# Fitting a nanobody to a muconolactone isomerase domain

A phenylalanine on a helix marks the site this nanobody covers on its target, a muconolactone isomerase domain-containing protein from a Planctomycetota bacterium. Every structure and binding effect here is computed, not measured.

Target: MLFLLEVEVEHPPSGSMVKFLERVVQEWDAFQRLQDRGKILAGGKLSGRRGAAAILQVRGPEDADLLVASLPLFPHFTRISLTPLVDAEEARGNARRLLAVARRMQPDAPSESPSSQERG

Starting nanobody: QVQLVESGGGVVQPGRSLRLSCAASGSTSSIALMGWYRQAPGKQRELVASIAVKGGITNYADSVKGRFTISRDNSKNTMYLQMNSLKPEDTAVYYCYAITRRVGDGGYISATLYWGQGTQVTVSS

Folding the sequences together gives this model.
Amino acid sequence: MLFLLEVEVEHPPSGSMVKFLERVVQEWDAFQRLQDRGKILAGGKLSGRRGAAAILQVRGPEDADLLVASLPLFPHFTRISLTPLVDAEEARGNARRLLAVARRMQPDAPSESPSSQERG
Amino acid sequence: QVQLVESGGGVVQPGRSLRLSCAASGSTSSIALMGWYRQAPGKQRELVASIAVKGGITNYADSVKGRFTISRDNSKNTMYLQMNSLKPEDTAVYYCYAITRRVGDGGYISATLYWGQGTQVTVSS
Repeated sequence: MLFLLEVEVEHPPSGSMVKFLERVVQEWDAFQRLQDRGKILAGGKLSGRRGAAAILQVRGPEDADLLVASLPLFPHFTRISLTPLVDAEEARGNARRLLAVARRMQPDAPSESPSSQERG
Repeated sequence: QVQLVESGGGVVQPGRSLRLSCAASGSTSSIALMGWYRQAPGKQRELVASIAVKGGITNYADSVKGRFTISRDNSKNTMYLQMNSLKPEDTAVYYCYAITRRVGDGGYISATLYWGQGTQVTVSS
């Protein structure tokens, strides 16, 4: 299943900036490992905000939750959002089916030759 | 609006066992995941174990695999961590956490993170 993961991270505490940045590097190292394993398809840091976004490829919502809870910065997340996605090929196929239904339900549906239809 | 209370911490010798409990109260029906983080002196919090409420899928840190077991009592909203073969390196404050899940308007899934106050585990000879 595909999920859009979005996280926001708290402002680092006034303590050791070095320790916080070490954890941030560990986070991006974990991100790379998840990408290498095909669990993250794409993602990165939010420009101008404290956070990140990624496209997850996981078995289901429970698997997504476990992945997020294992991230090095998890204790510092102030917001976690998981949005399920339909992949683009499936979304395109669904739209073509809906278009075909809509064309048949027009009050004065035009006549079409089979060779003029889009594939799919 | 979930409250988490840990118990079961203490001082033990290396090689011994402890069982931690985390009791959840409040709006517990929305809990999707529970687990444990720990924080040793001078270190940042680290994952110990997690358990999904649906399906009981678990995850463990490498350092505790084979020694620690996370479980949940379906009827009591209570999660447990059985800690066997304890080592001095396991000395830390153990924090229970929970993620609640809500489906918002438009189908967005939002998650809220809750933490307990922690329980001390000390392993020393």

Numbering runs sequentially along each chain, not by an antibody scheme. Each step makes swaps in the template, the best binder so far.

## Step 1: Y97D/L113Y

In the binder's CDR3, Y97 touches target A69 and F74, and L113 also meets F74. True or false: these swaps weaken binding?

Result: True, predicted binding is far weaker. No reliable pose emerges. Placing a charge against the nonpolar F74 is a plausible cause.

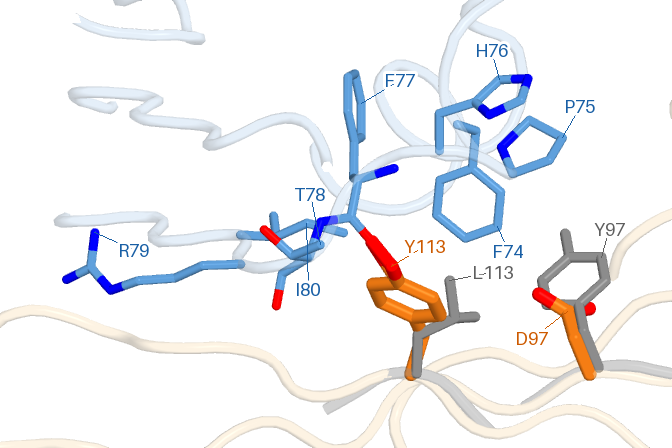
Y97D/L113Y near target F74, P75 and I80, with old side chains gray, new ones orange and target residues blue. The close-ups each come from a single predicted structure, whose polar contacts are dashed; a bond that most other predictions lack is treated as absent in the text.

## Step 2: R101T/A111Y

In CDR3, R101 touches target P61 and forms a salt bridge with D65, while A111 pairs backbones with target I80. Do these swaps affect binding?

Result: They seem to: predicted binding drops sharply. The pose is uncertain, but lost charge pairing or tyrosine's bulk could be responsible.

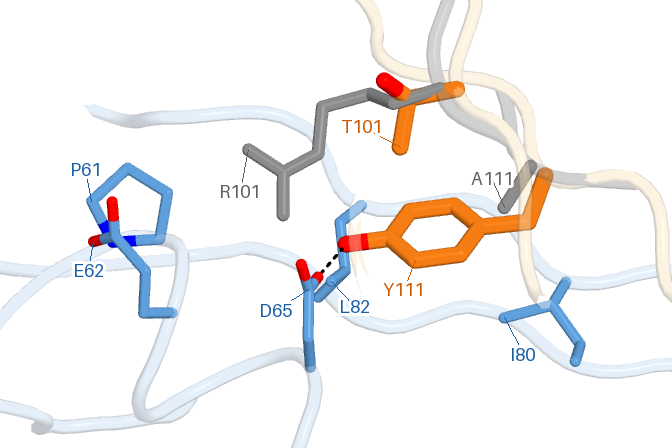
R101T/A111Y near target P61, D65 and I80.

## Step 3: L33E/Y108F

L33 in CDR1 rests on target D65 and L66, and Y108 in CDR3 on target T83. Does this pair weaken the interaction?

Result: Yes, greatly, in the prediction. There is no dependable pose, though glutamate would probably repel target D65.

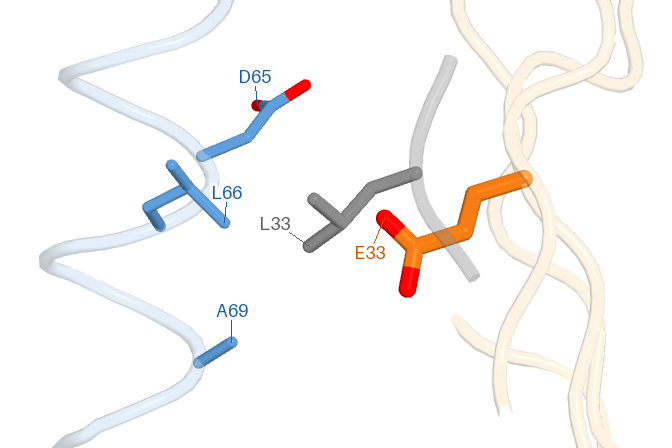
L33E near target D65, L66 and A69.

## Step 4: I57S/Y108Q

I57 in CDR2 lies against target L66, and binder Y108 against target T83. Which label fits: beneficial, detrimental or neutral?

Result: Neutral, as computed, so the template stays. Binder S57 only grazes target E62 and L66, while Q108 hydrogen-bonds to target S81. Target E62 loses binder K54 but gains a bond to the G55 backbone. Gains and losses may cancel.

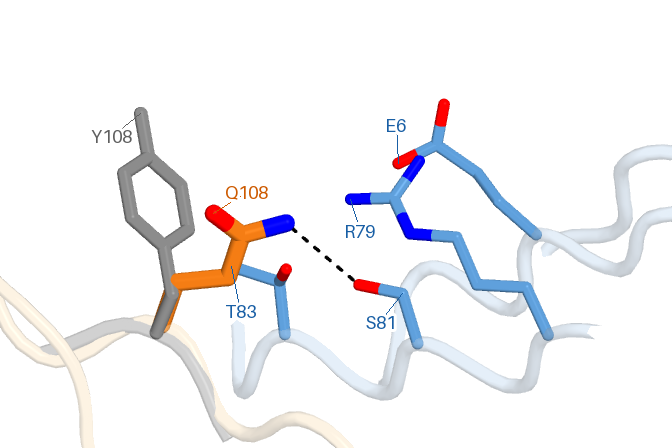
Y108Q near target S81 and T83.

## Step 5: L33T/A52I

Binder L33 covers target D65 and L66, and A52 in CDR2 touches target E62. What is the verdict?

Result: Detrimental, with a large predicted loss and no trustworthy pose. Threonine may cover too little, or isoleucine may crowd E62.

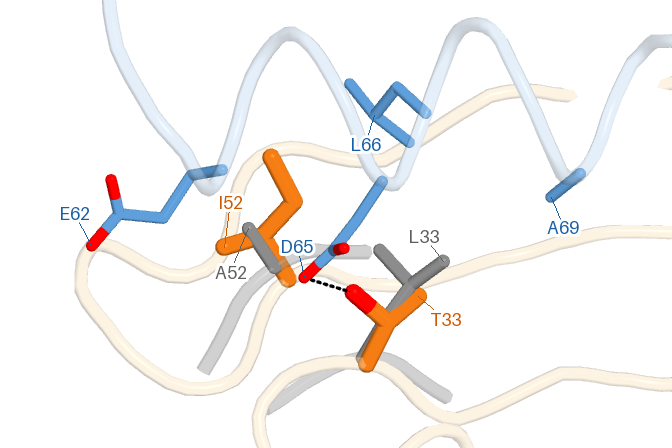
L33T/A52I near target E62, D65 and L66.

## Step 6: K54Y/I57F/Y97I/S110L

Binder K54 meets target E62, I57 meets target L66, Y97 meets target A69 and F74, and S110 brushes target I80. Is the variant better, worse or the same?

Result: Worse, by prediction. With four swaps and an unsettled pose, the cause stays open.

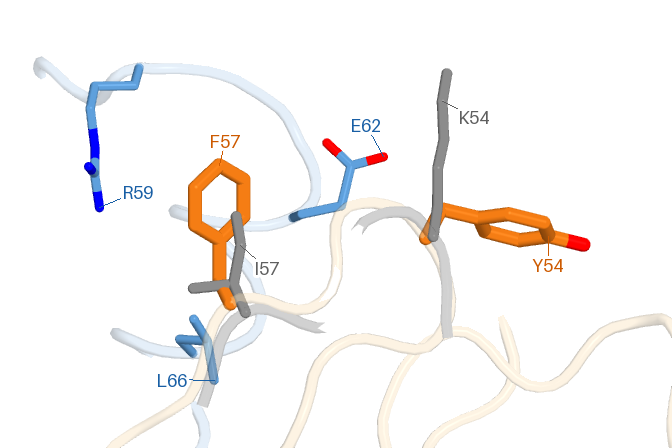
K54Y/I57F near target R59, E62 and L66.

## Step 7: R101W/I109N

Binder R101 pairs with target D65. I109, also in CDR3, bonds to the backbone of target L82 and touches L82 and P84. True or false: the variant binds less well?

Result: True, modelled binding weakens. No firm pose shows why, but the swaps remove a positive charge and a nonpolar side chain, and either might matter.

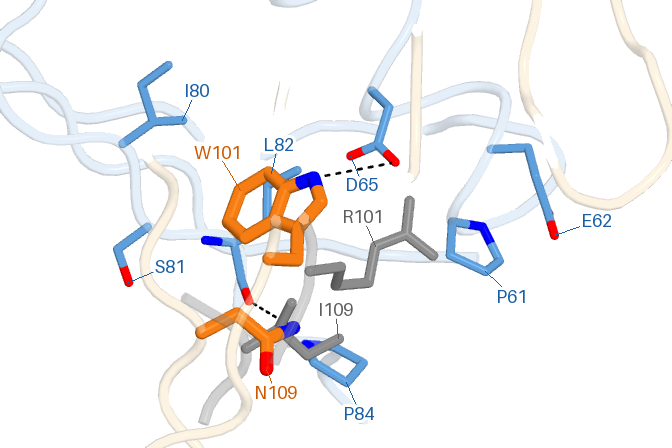
R101W/I109N near target D65, L82 and P84.

## Step 8: G55R/A111K

G55 in CDR2 has no steady contact, and binder A111 lies backbone to backbone with target I80. Does adding two positive charges affect binding?

Result: It seems to: predicted binding improves greatly, and this becomes the template. Binder R55 forms a salt bridge with target D63, and the backbones of K54 and R55 bond to target E62. Binder K111 keeps its backbone pairing and replaces R101 as the partner of target D65. Both swaps plausibly suit this acidic helix, though neither is tested alone.

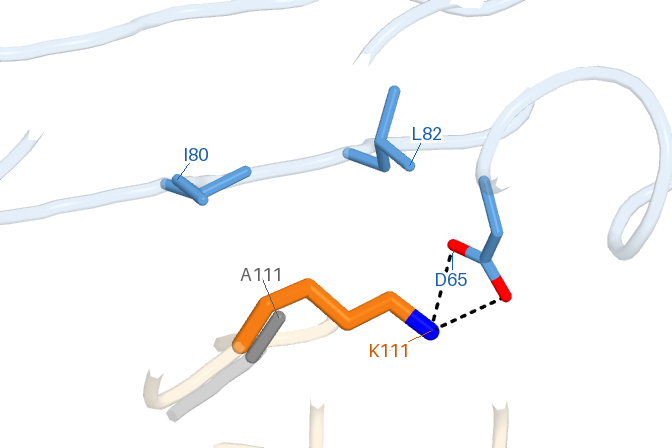
A111K near target D65, I80 and L82.

## Step 9: L33F/A52I/R55F/K111A

Binder L33 touches target D65 and L66, and A52 touches target E62. Binder R55 and K111 pair with target D63 and D65. Do these swaps weaken the interaction?

Result: Yes, the computed loss is large. No pose is reliable, but crowding and the removal of both charges are likely contributors.

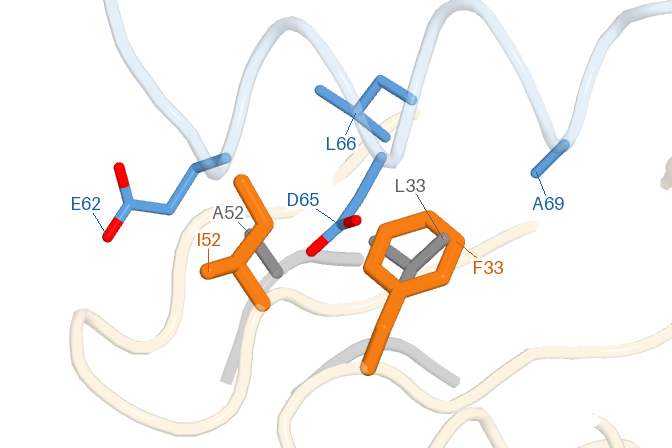
L33F/A52I near target E62, D65 and L66.

## Step 10: S50L/K54R

In CDR2, S50 skims target L66 and A69, and the K54 backbone bonds to target E62. Beneficial, detrimental or neutral?

Result: Strongly detrimental, as modelled. Binder L50 reaches target A69, and R54 keeps the backbone bond. However, framework Y37 loses its hydrogen bond to A69, and framework L47 and Q44 lose packing against target S70 and R23. The leucine may wedge the framework away.

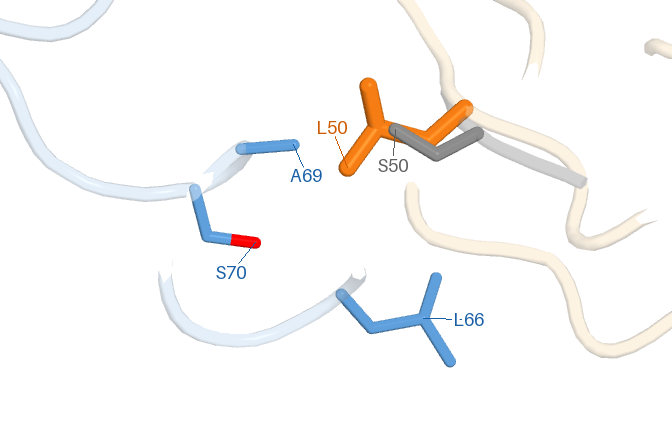
S50L near target L66, A69 and S70.

## Step 11: N59R/I109A

N59 in CDR2 hardly reaches target L66 and S70. Binder I109 bonds to target L82 and touches P84. Your verdict?

Result: Beneficial in the prediction, giving a new template. Binder R59 pairs with target D63 and leans on L66, which may explain the gain. Binder A109 keeps the L82 bond, which needs only backbone atoms.

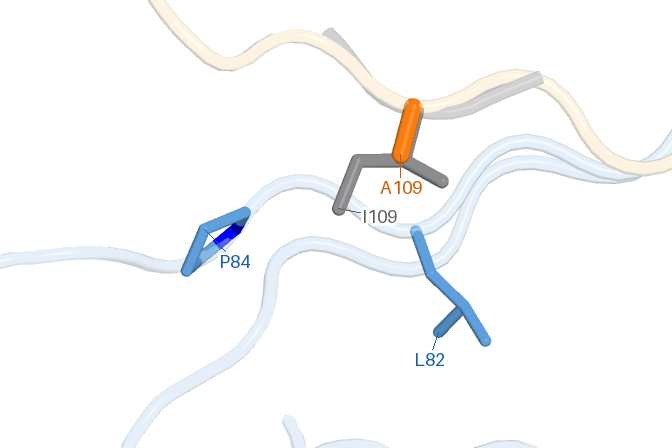
I109A near target L82 and P84.

## Step 12: I57A/I99V

Binder I57 sits on target L66, and I99 in CDR3 on target F74. Is trimming both better, worse or the same?

Result: Worse, as computed. Binder A57 nearly loses target L66, V99 still meets target F74, and V53 loses a backbone bond to target E62. Since step 4 tolerates a small residue at 57, the shorter valine may be the costlier swap.

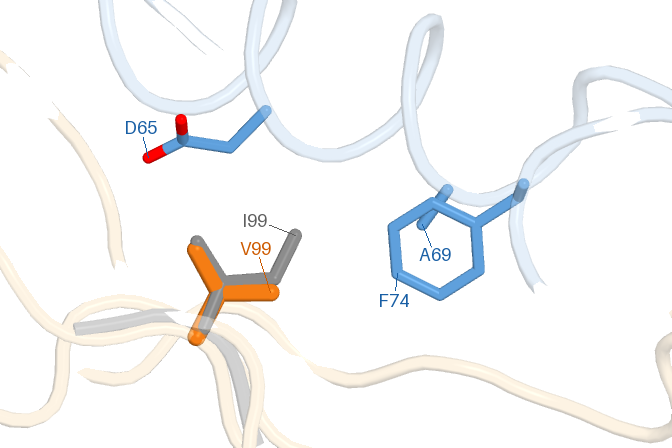
I99V near target D65, A69 and F74.

## Step 13: A52G/I57Y/I99L/L113I

Binder A52 and I57 touch target E62 and L66 respectively, while I99 and L113 share target F74. True or false: these swaps weaken binding?

Result: False, predicted binding improves, and all four enter the template. Binder Y57 spreads over target R59, E62 and D63, and the G56 and Y57 backbones bond to target E62, perhaps because G52 leaves room. Binder L99 and I113 keep target F74 and add D65 and I80 respectively, though binder R55 loses its salt bridge.

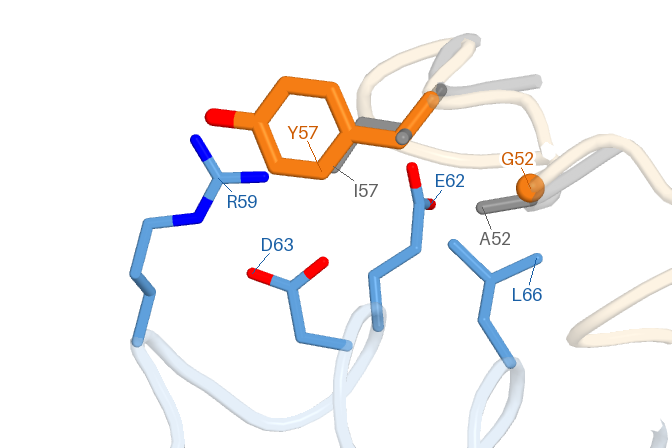
A52G/I57Y near target R59, E62, D63 and L66.

## Step 14: L33F/L99F

Binder L33 contacts target D65 and L66, and L99 contacts target D65 and F74. Do aromatic rings here affect binding?

Result: Apparently so: expected binding falls steeply. No convincing pose remains, and the rings may simply be too large.

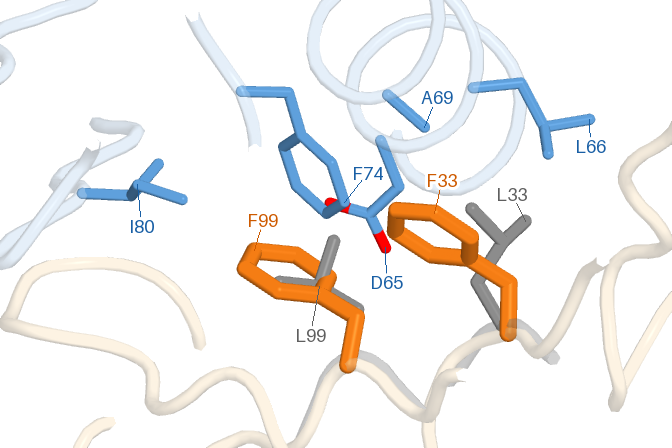
L33F/L99F near target D65, L66 and F74.

## Step 15: G52H/R55S

Binder G52 grazes target E62, which binder R55 both touches and bonds through its backbone. Does this pair weaken the interaction?

Result: Yes, severely, by prediction. Binder H52 hydrogen-bonds to target D65 and presses on E62, but the backbones of binder residues 53 to 56 all lose their E62 bonds. Histidine probably displaces the loop.

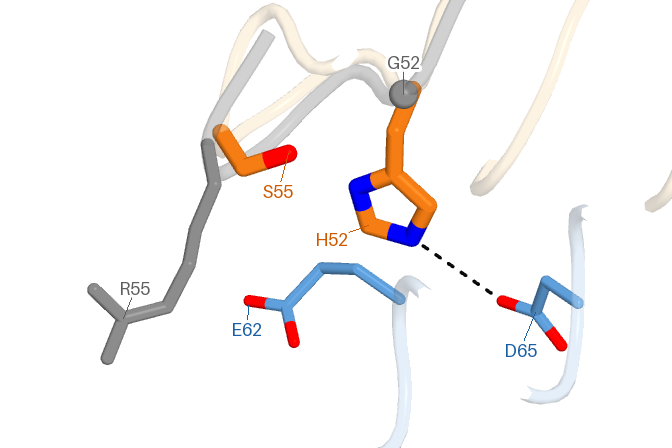
G52H/R55S near target E62 and D65.

## Step 16: R55N/Y57G

Binder R55 touches target E62, and Y57 covers target R59, E62 and D63. Which label applies: beneficial, detrimental or neutral?

Result: Neutral in the model, so the template stays. Binder N55 and G57 retain the backbone bonds to target E62, suggesting that the loop's shape matters more than these side chains.

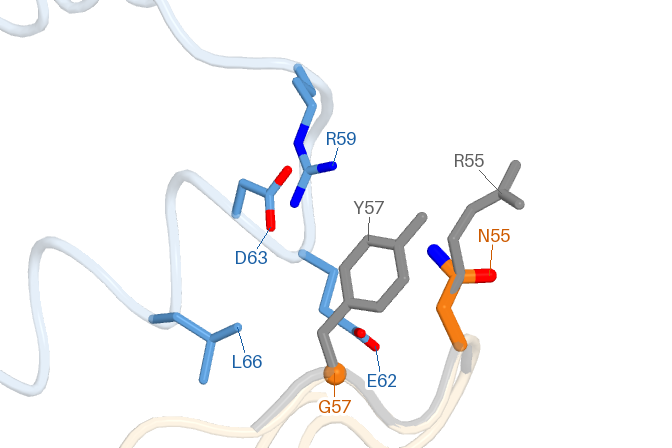
R55N/Y57G near target R59, E62 and D63.

## What this target wants

The best design comes from step 13 and carries A52G/G55R/I57Y/N59R/I99L/I109A/A111K/L113I. It is predicted to bind far better than the start, with a confidently modelled interface.

Final nanobody: QVQLVESGGGVVQPGRSLRLSCAASGSTSSIALMGWYRQAPGKQRELVASIGVKRGYTRYADSVKGRFTISRDNSKNTMYLQMNSLKPEDTAVYYCYALTRRVGDGGYASKTIYWGQGTQVTVSS

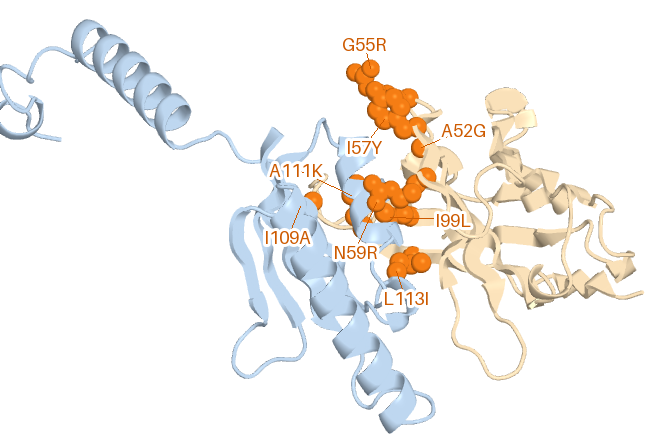
The final complex, with the target pale blue, the binder pale orange and side chains that differ from the start as orange spheres.

The predictions favor a nonpolar cradle for target F74, built from the binder's aromatic Y37, Y97 and W115 plus leucine or isoleucine at 99 and 113. Framework G42, Q44 and R45 add hydrogen bonds to target K19 and R23.

Along the acidic helix, they favor binder backbone 53 to 57 wrapped around target E62, a tiny residue at binder 52, leucine at 33, and lysine at 111 facing target D65. Arginine at binder 59 may help, although in the final model it only touches target S70. Binder 109 and 111 pair backbones with target L82 and I80, while 55, 57 and 108 allow some variety.

Because the swaps come in groups, the warnings are inferences: avoid bulk at binder 50 and 52, replacing L33, an acid at 97, a ring at 99, and anything that pulls the CDR2 backbone off target E62.